# Minibinder variants against a RelE/ParE family toxin

The target was a type II toxin-antitoxin system RelE/ParE family toxin from Gracilimonas, possibly a single domain of it.

Target sequence: MASDVTLFWSEKAIRDLENILEYLKSEWTTKEVNQFRTSLKYRLNLIKNYPKLFSPSTAKPNLRRSVLSKQTSIYYHINSQDQRVTIVRLFDNRMDIGKL

Starting minibinder sequence: NRRRRIKKALLKALKKFVKKKGNKELDSAAEFFEEALSKVDSQEELQKLVDALVEALKDILGDDDAADLEAFVKEFRAVAAQ

Predicted complex (target, then binder):
Amino acid sequence: MASDVTLFWSEKAIRDLENILEYLKSEWTTKEVNQFRTSLKYRLNLIKNYPKLFSPSTAKPNLRRSVLSKQTSIYYHINSQDQRVTIVRLFDNRMDIGKL
Amino acid sequence: NRRRRIKKALLKALKKFVKKKGNKELDSAAEFFEEALSKVDSQEELQKLVDALVEALKDILGDDDAADLEAFVKEFRAVAAQ
């Protein structure tokens, strides 16, 4: 089954990912960081292949939310012209204490 | 055929579970599952779609429904493996 959806990353989402990885590298083992990467890759593939399967966010109604873990959520937008999904933000509650 | 019978059983099980929970997000997930299921042409595709649905249900239901979800997923995967 080939997916026609193209996955794009916003500049903010790239920075979010970099910040999460930096936090994980500073506080956790290489094994745990690699587990995060593997989980993220798997979840992004699900989003790419089934973008409408995850629910719209109540807090951000023009975005959809996919939960990677108890700590990490992925927010994305489905382009109205179809076939494009943009990763808009990543949120990880371990590093953002007090920011919500 | 066998795949069509399995698809019908999966959809019936999902609709029953979703009706029991009465949640709009579950209704939406079930609707997309039904559409995607109609296009499945192999056991590999079926397993990938089932895996995706399970992850979506986990996103929607949270910890309060974890036991119900675990029981459903066990049955659901058993049906998919027939």

All structures and binding outcomes here were computed rather than measured.

## Phe32 to Glu

Changing Phe32 to Glu in the binder's second helix was predicted to boost binding greatly. The starting design could not be placed on the target with confidence, whereas Glu32 settled against Lys52 and Leu53 in a target loop. A polar tip may suit the neighborhood of a lysine better than a bare ring, although no salt bridge appeared. This variant became the working design.

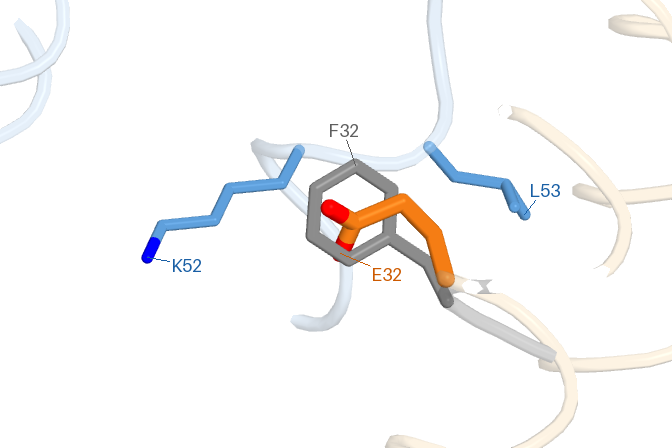
Phe32 to Glu beside target Lys52 and Leu53, with the old side chain gray, the new one orange and target residues blue. Only one of the repeated predictions is pictured each time, with dashes for its possible hydrogen bonds; the discussion ignores those that don't recur across predictions.

## Glu32 to Leu, Asp41 to Glu, Ala52 to Gly

This variant ranked far lower than the working design and had no reliable docked position. Leu32 removed the polar tip, while Gly52 removed a third-helix methyl group that had rested on target Leu46 and Tyr50. Glycine also tends to loosen helices. Binder Asp41, in a loop, had made no lasting target contact. The cost could not be assigned to any one substitution.

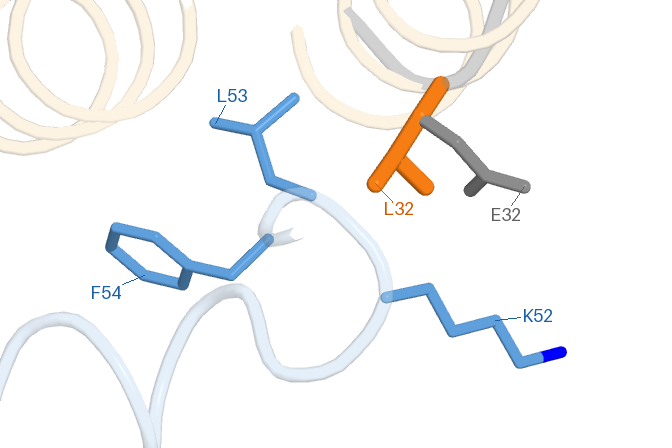
Glu32 to Leu, overlaid on the earlier pose, near target Lys52, Leu53 and Phe54.

## Glu25 to Asn

On its own, Glu25 to Asn was predicted to destabilize the complex severely. The binding mode became uncertain, even though this second-helix glutamate had not consistently touched the target. The contacts offered no explanation, and Glu25 stayed.

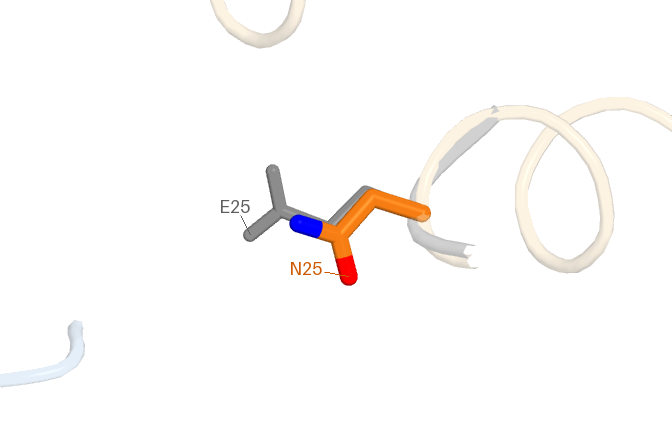
Glu25 to Asn, overlaid on the earlier pose, with no target residue near enough to draw.

## Glu45 to Asp, Lys48 to Glu, Asp51 to Glu

These third-helix substitutions together ranked much lower, leaving no dependable model of the complex. Previously, the backbone of binder Glu45 had hydrogen bonded to target Tyr50, and Lys48 to target Asn45. Asp51 had bonded to target Tyr42 while resting on it and Leu46. Reversing a charge and resizing the neighboring acids may have upset this polar network.

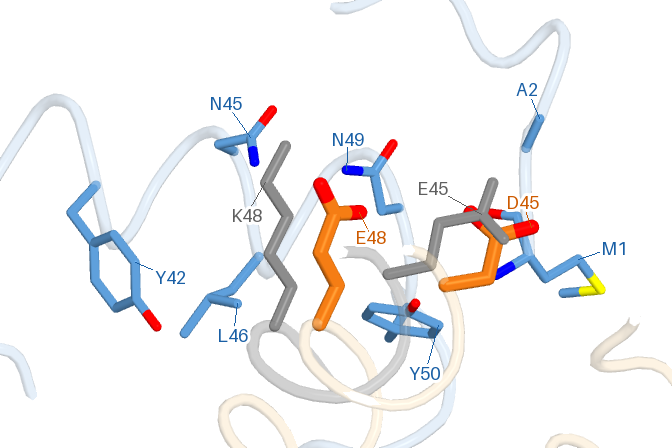
Lys48 to Glu and Glu45 to Asp near target Tyr42, Asn45, Leu46, Asn49 and Tyr50.

## Glu25 to Asn, Glu32 to Tyr, Lys48 to Leu

A large boost in binding was predicted for this combination. Tyr32 kept the contacts with target Lys52 and Leu53 and added Tyr50. Leu48 gave up the lysine's hydrogen bond but nestled against target Tyr42, Leu46, Asn49 and Tyr50, a largely aromatic and aliphatic patch that plausibly suits leucine. Asn25 just grazed target Ser55.

Elsewhere, binder Glu45 gained packing and a backbone hydrogen bond with target Met1, and binder Glu55 reached target Phe54. All three substitutions entered the working design. Since Asn25 had fared badly alone, the other two seemed likelier sources of the gain, though neither was isolated.

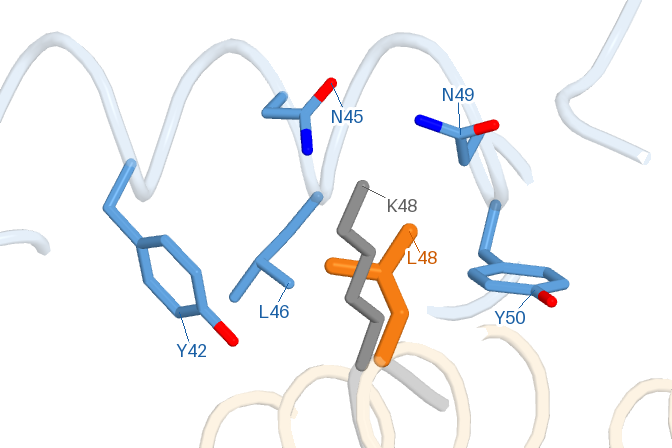
Lys48 to Leu among target Tyr42, Asn45, Leu46, Asn49 and Tyr50.

## Tyr32 to Phe, Glu45 to Leu

The pair ranked far below the new working design, and no convincing complex emerged. Phe32 lacked the hydroxyl of the tyrosine that had lain along the target loop, and Leu45 could not offer a side-chain hydrogen bond to the backbone of target Met1. Either loss might have contributed.

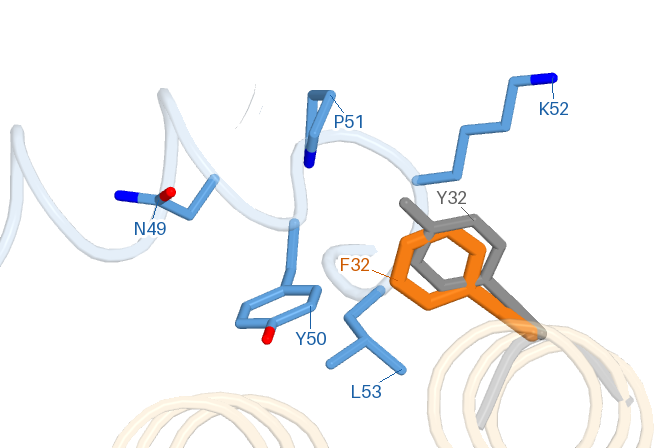
Tyr32 to Phe, overlaid on the earlier pose, beside target Tyr50, Lys52 and Leu53.

## Tyr32 to Phe

Made alone, Tyr32 to Phe was predicted to diminish binding sharply. The ring still met target Lys52 but lost Tyr50 and Leu53, and binder Ala56 came away from target Phe54. The hydroxyl therefore mattered in the model, though no hydrogen bond had been seen for it. Together with the earlier gain from glutamate, this suggested that position 32 preferred a polar end.

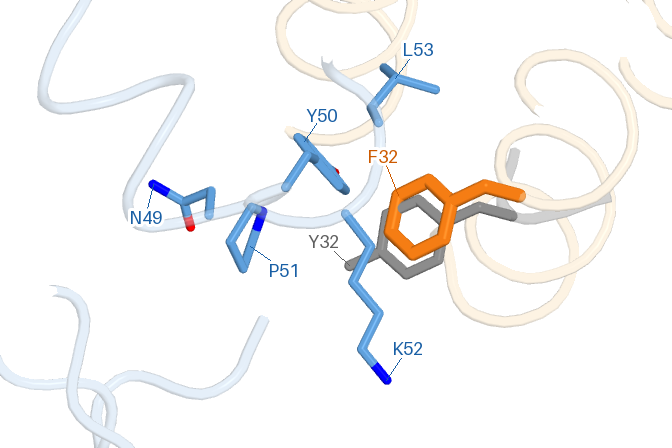
Tyr32 to Phe against the target stretch from Asn49 to Leu53.

## Leu49 to Tyr, Ala52 to Arg, Glu55 to Asp

This set was predicted to be strongly destabilizing, with no well-defined placement of the binder. Binder Leu49 and Ala52 had both touched target Tyr50, with Ala52 also against Leu46, so larger residues may have crowded the interface. Shortening Glu55 could also have strained its salt bridge with target Arg43.

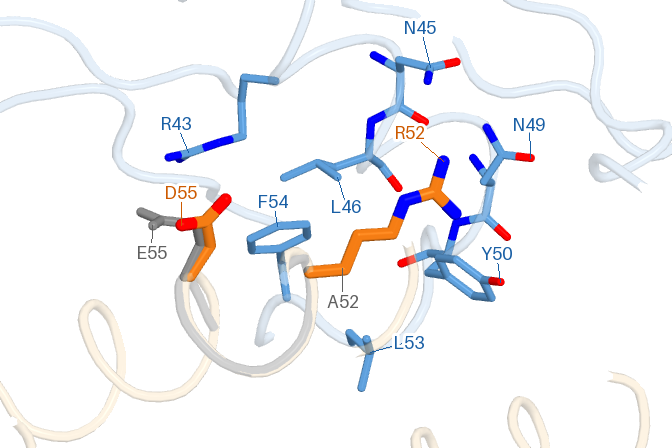
Ala52 to Arg and Glu55 to Asp, overlaid on the earlier pose, near target Arg43, Leu46, Tyr50 and Phe54.

## Ala36 to Val, Leu48 to Tyr, Glu55 to Val

Here the variant ranked lower than the working design. Val36, in the second helix, still touched target Tyr50. Tyr48 kept the leucine's partners, reached target Met1 and hydrogen bonded to target Asn49. Val55 lay against target Arg43, Leu46 and Phe54 but could not form the salt bridge.

Binder Asn25 and Asp59 gained packing on target Ser55 and Phe54, respectively, while Asp51 lost its packing on target Tyr42 and Leu46. The new contacts apparently did not repay the losses.

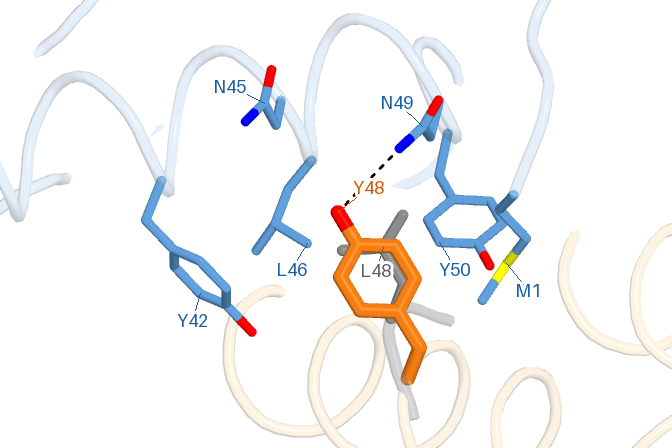
Leu48 to Tyr near target Met1, Tyr42, Leu46, Asn49 and Tyr50.

## Tyr32 to Phe, Glu55 to Asn

Predicted binding fell steeply with these two substitutions. Phe32 again retained only target Lys52. Asn55 traded the salt bridge for a hydrogen bond to target Arg43 and still packed against Arg43 and Phe54, while binder Glu45 let go of target Met1. Because Phe32 alone had caused a large drop, this said little about asparagine.

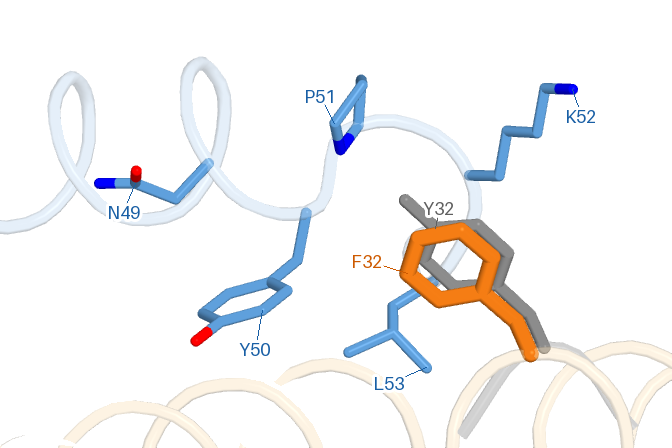
Tyr32 to Phe near target Tyr50, Pro51, Lys52 and Leu53.

## Ala36 to Gln

Ala36 to Gln left the ranking essentially unchanged, and alanine was retained. Glutamine touched target Tyr50 as alanine had, suggesting room for a longer side chain but no reward for one. Binder Glu45 lost its hold on target Met1 at no evident cost, hinting that this contact was dispensable.

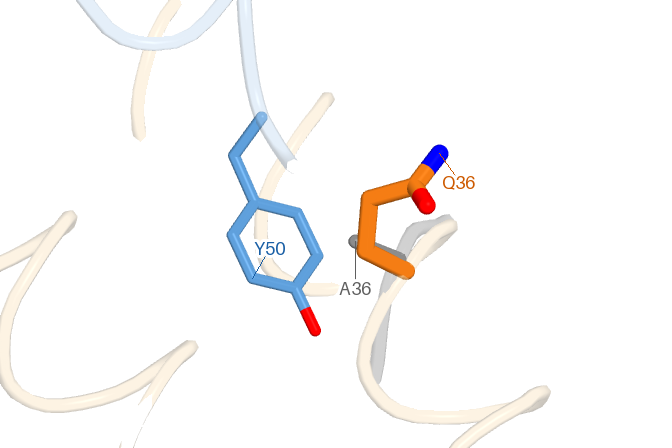
Ala36 to Gln next to target Tyr50.

## Glu45 to Leu, Leu48 to Phe, Glu55 to Gln

The three changes ranked much lower together, and the binder's position became uncertain. They removed the acids that had engaged target Met1 and Arg43, and put a rigid ring where Leu48 had fitted between target Tyr42 and Tyr50. A poorer fit at position 48 was one possible cause, but the effects could not be separated.

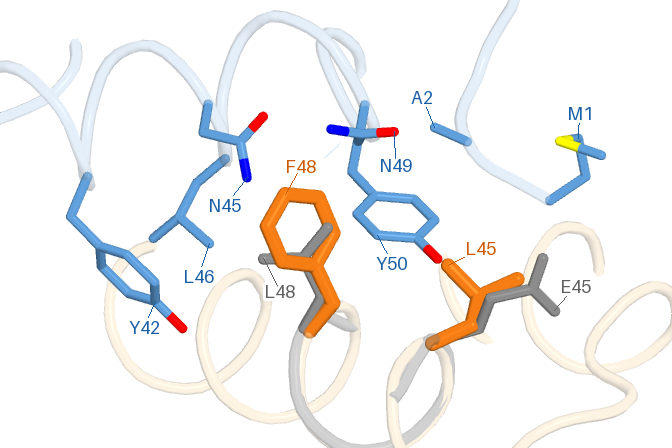
Leu48 to Phe and Glu45 to Leu, overlaid on the earlier pose, near target Met1, Tyr42, Leu46 and Tyr50.

## Glu45 to Ala, Asp51 to Met

This variant was predicted to destabilize the complex markedly. Ala45 exchanged the target Met1 contacts for a backbone hydrogen bond to target Tyr50. Met51 still touched target Tyr42 but lost both the hydrogen bond to it and the packing on Leu46. Binder Leu48 also slipped off Tyr42, although Glu55 gained target Leu46. With Met1 apparently optional, the weakened grip around Tyr42 seemed the likelier cause.

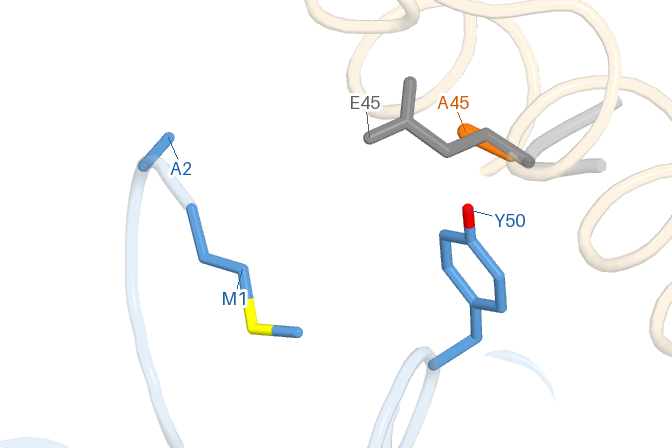
Glu45 to Ala near target Met1, Ala2 and Tyr50.

## Phe33 to Met

Replacing Phe33 with Met dropped the design far down the ranking. The second-helix phenylalanine had only brushed target Leu53, and methionine made no consistent contact. The link from binder Glu45 to target Met1 also disappeared. Such small losses hardly explained the result, so the ring may have helped hold the binder's own helices in place.

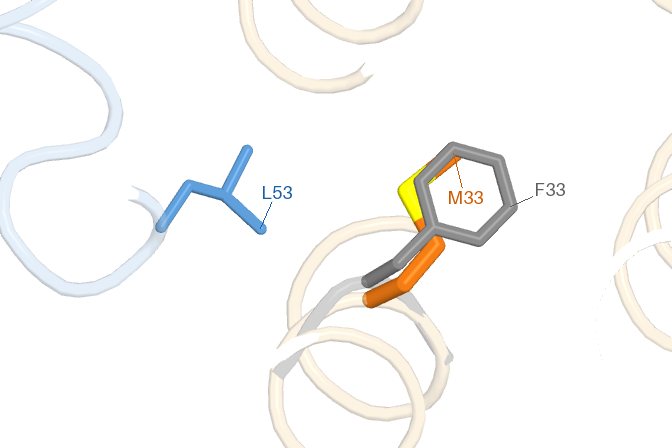
Phe33 to Met near target Leu53.

## Leu48 to Val, Ile60 to Leu

Together these conservative swaps were predicted to diminish binding greatly. The shorter Val48 kept target Asn49 and Tyr50 but no longer reached Tyr42 or Leu46. Further along the third helix, Leu60 skimmed target Ser55 just as isoleucine had. The contacts thus pointed toward lost reach at position 48, though that substitution was not tested alone.

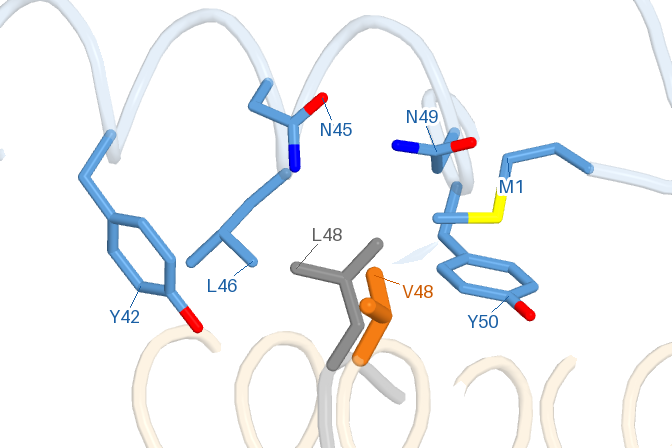
Leu48 to Val facing target Tyr42, Leu46, Asn49 and Tyr50.

## Glu55 to Arg

Glu55 to Arg ranked far lower and left no trustworthy docked arrangement. The glutamate had formed a salt bridge with target Arg43 and packed against it and Phe54. A bulky positive side chain facing another arginine probably turned that attraction into repulsion.

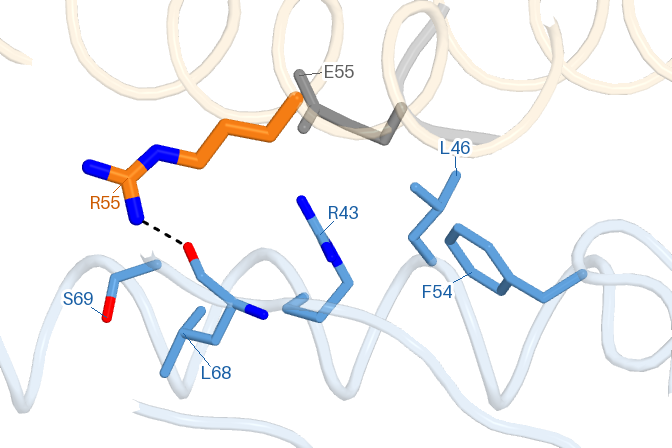
Glu55 to Arg near target Arg43, Leu46, Phe54, Leu68 and Ser69.

## Glu45 to Leu, Leu49 to Lys, Leu53 to Glu

Severe destabilization was predicted for this variant, which could not be docked with confidence. Binder Leu49 had rested on target Tyr50, and binder Leu53 had lightly touched the target's own Leu53. Charges at these nonpolar positions may have disturbed the interface or the binder's core. Leu45 also removed the acid that had bonded to target Met1.

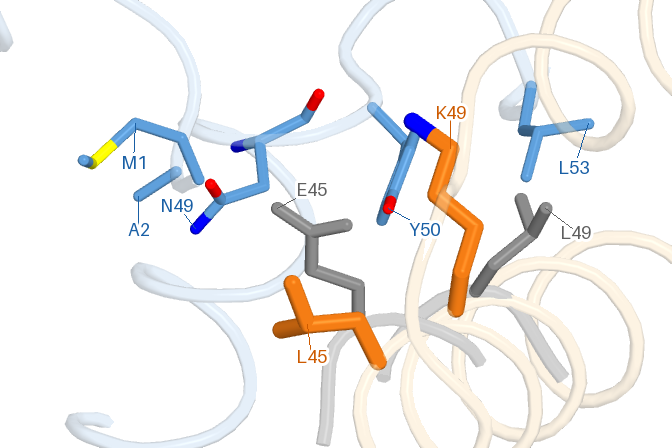
Glu45 to Leu and Leu49 to Lys, overlaid on the earlier pose, near target Met1, Asn49, Tyr50 and Leu53.

## Glu55 to Gln, Ile60 to Asp

This pair ranked higher and became the working design. Gln55 replaced the salt bridge with a hydrogen bond to target Arg43 and kept its packing on Arg43 and Phe54. Asp60 hydrogen bonded to target Ser55, which isoleucine had scarcely reached, and a carboxylate is a natural partner for a serine hydroxyl. Binder Asn25 also settled against that serine, while Glu45 released target Met1. The new bond was a plausible source of the gain, but neither substitution was isolated.

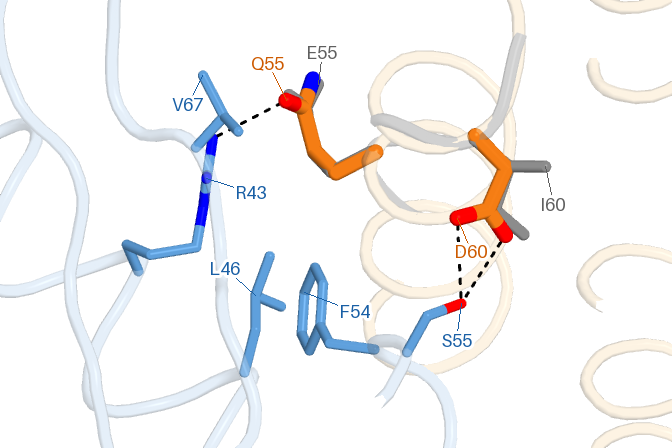
Glu55 to Gln and Ile60 to Asp near target Arg43, Phe54, Ser55 and Val67.

## The resulting design

The variant with Gln55 and Asp60 was the best overall, and it also carried Asn25, Tyr32 and Leu48. It ranked far above the start and had a confidently predicted interface.

Final sequence: NRRRRIKKALLKALKKFVKKKGNKNLDSAAEYFEEALSKVDSQEELQLLVDALVQALKDDLGDDDAADLEAFVKEFRAVAAQ

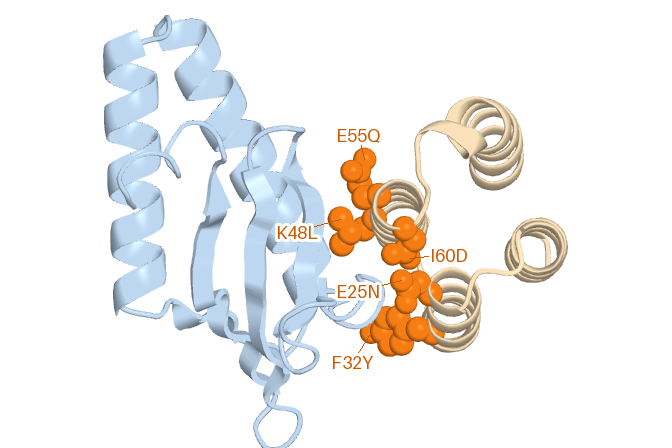
The whole final complex, with the target pale blue, the binder pale orange and side chains differing from the start as orange spheres.

## What the predictions favored for this target

The predictions favored a binder that covered the target helix from Tyr42 to Asn49 and the following loop from Tyr50 to Ser55. Binder position 32 did best as tyrosine, spanning target Tyr50, Lys52 and Leu53. Position 48 did best as leucine, reaching from target Tyr42 and Leu46 to Asn49 and Tyr50. Binder Ala36, Leu49, Ala52, Leu53 and Ala56 supplied the surrounding nonpolar packing, with glutamine tolerated at position 36.

Polar side chains were favored around that patch. Binder Asp51 bonded to target Tyr42, Glu or Gln at position 55 engaged target Arg43, and Asp60 bonded to target Ser55. In the final model, binder Asp59 also bonded to the backbone of Val67 in a target strand. Contact with target Met1 appeared optional.

The clearest things to avoid, each tested alone, were Phe at binder position 32, Met at 33 and Arg at 55. Asn25 also did poorly alone in an early design, so its place in the final sequence was no evidence of benefit. Combined substitutions argued more tentatively against resizing Leu48 or Ala52, replacing Asp51, or putting charges at binder positions 49 and 53.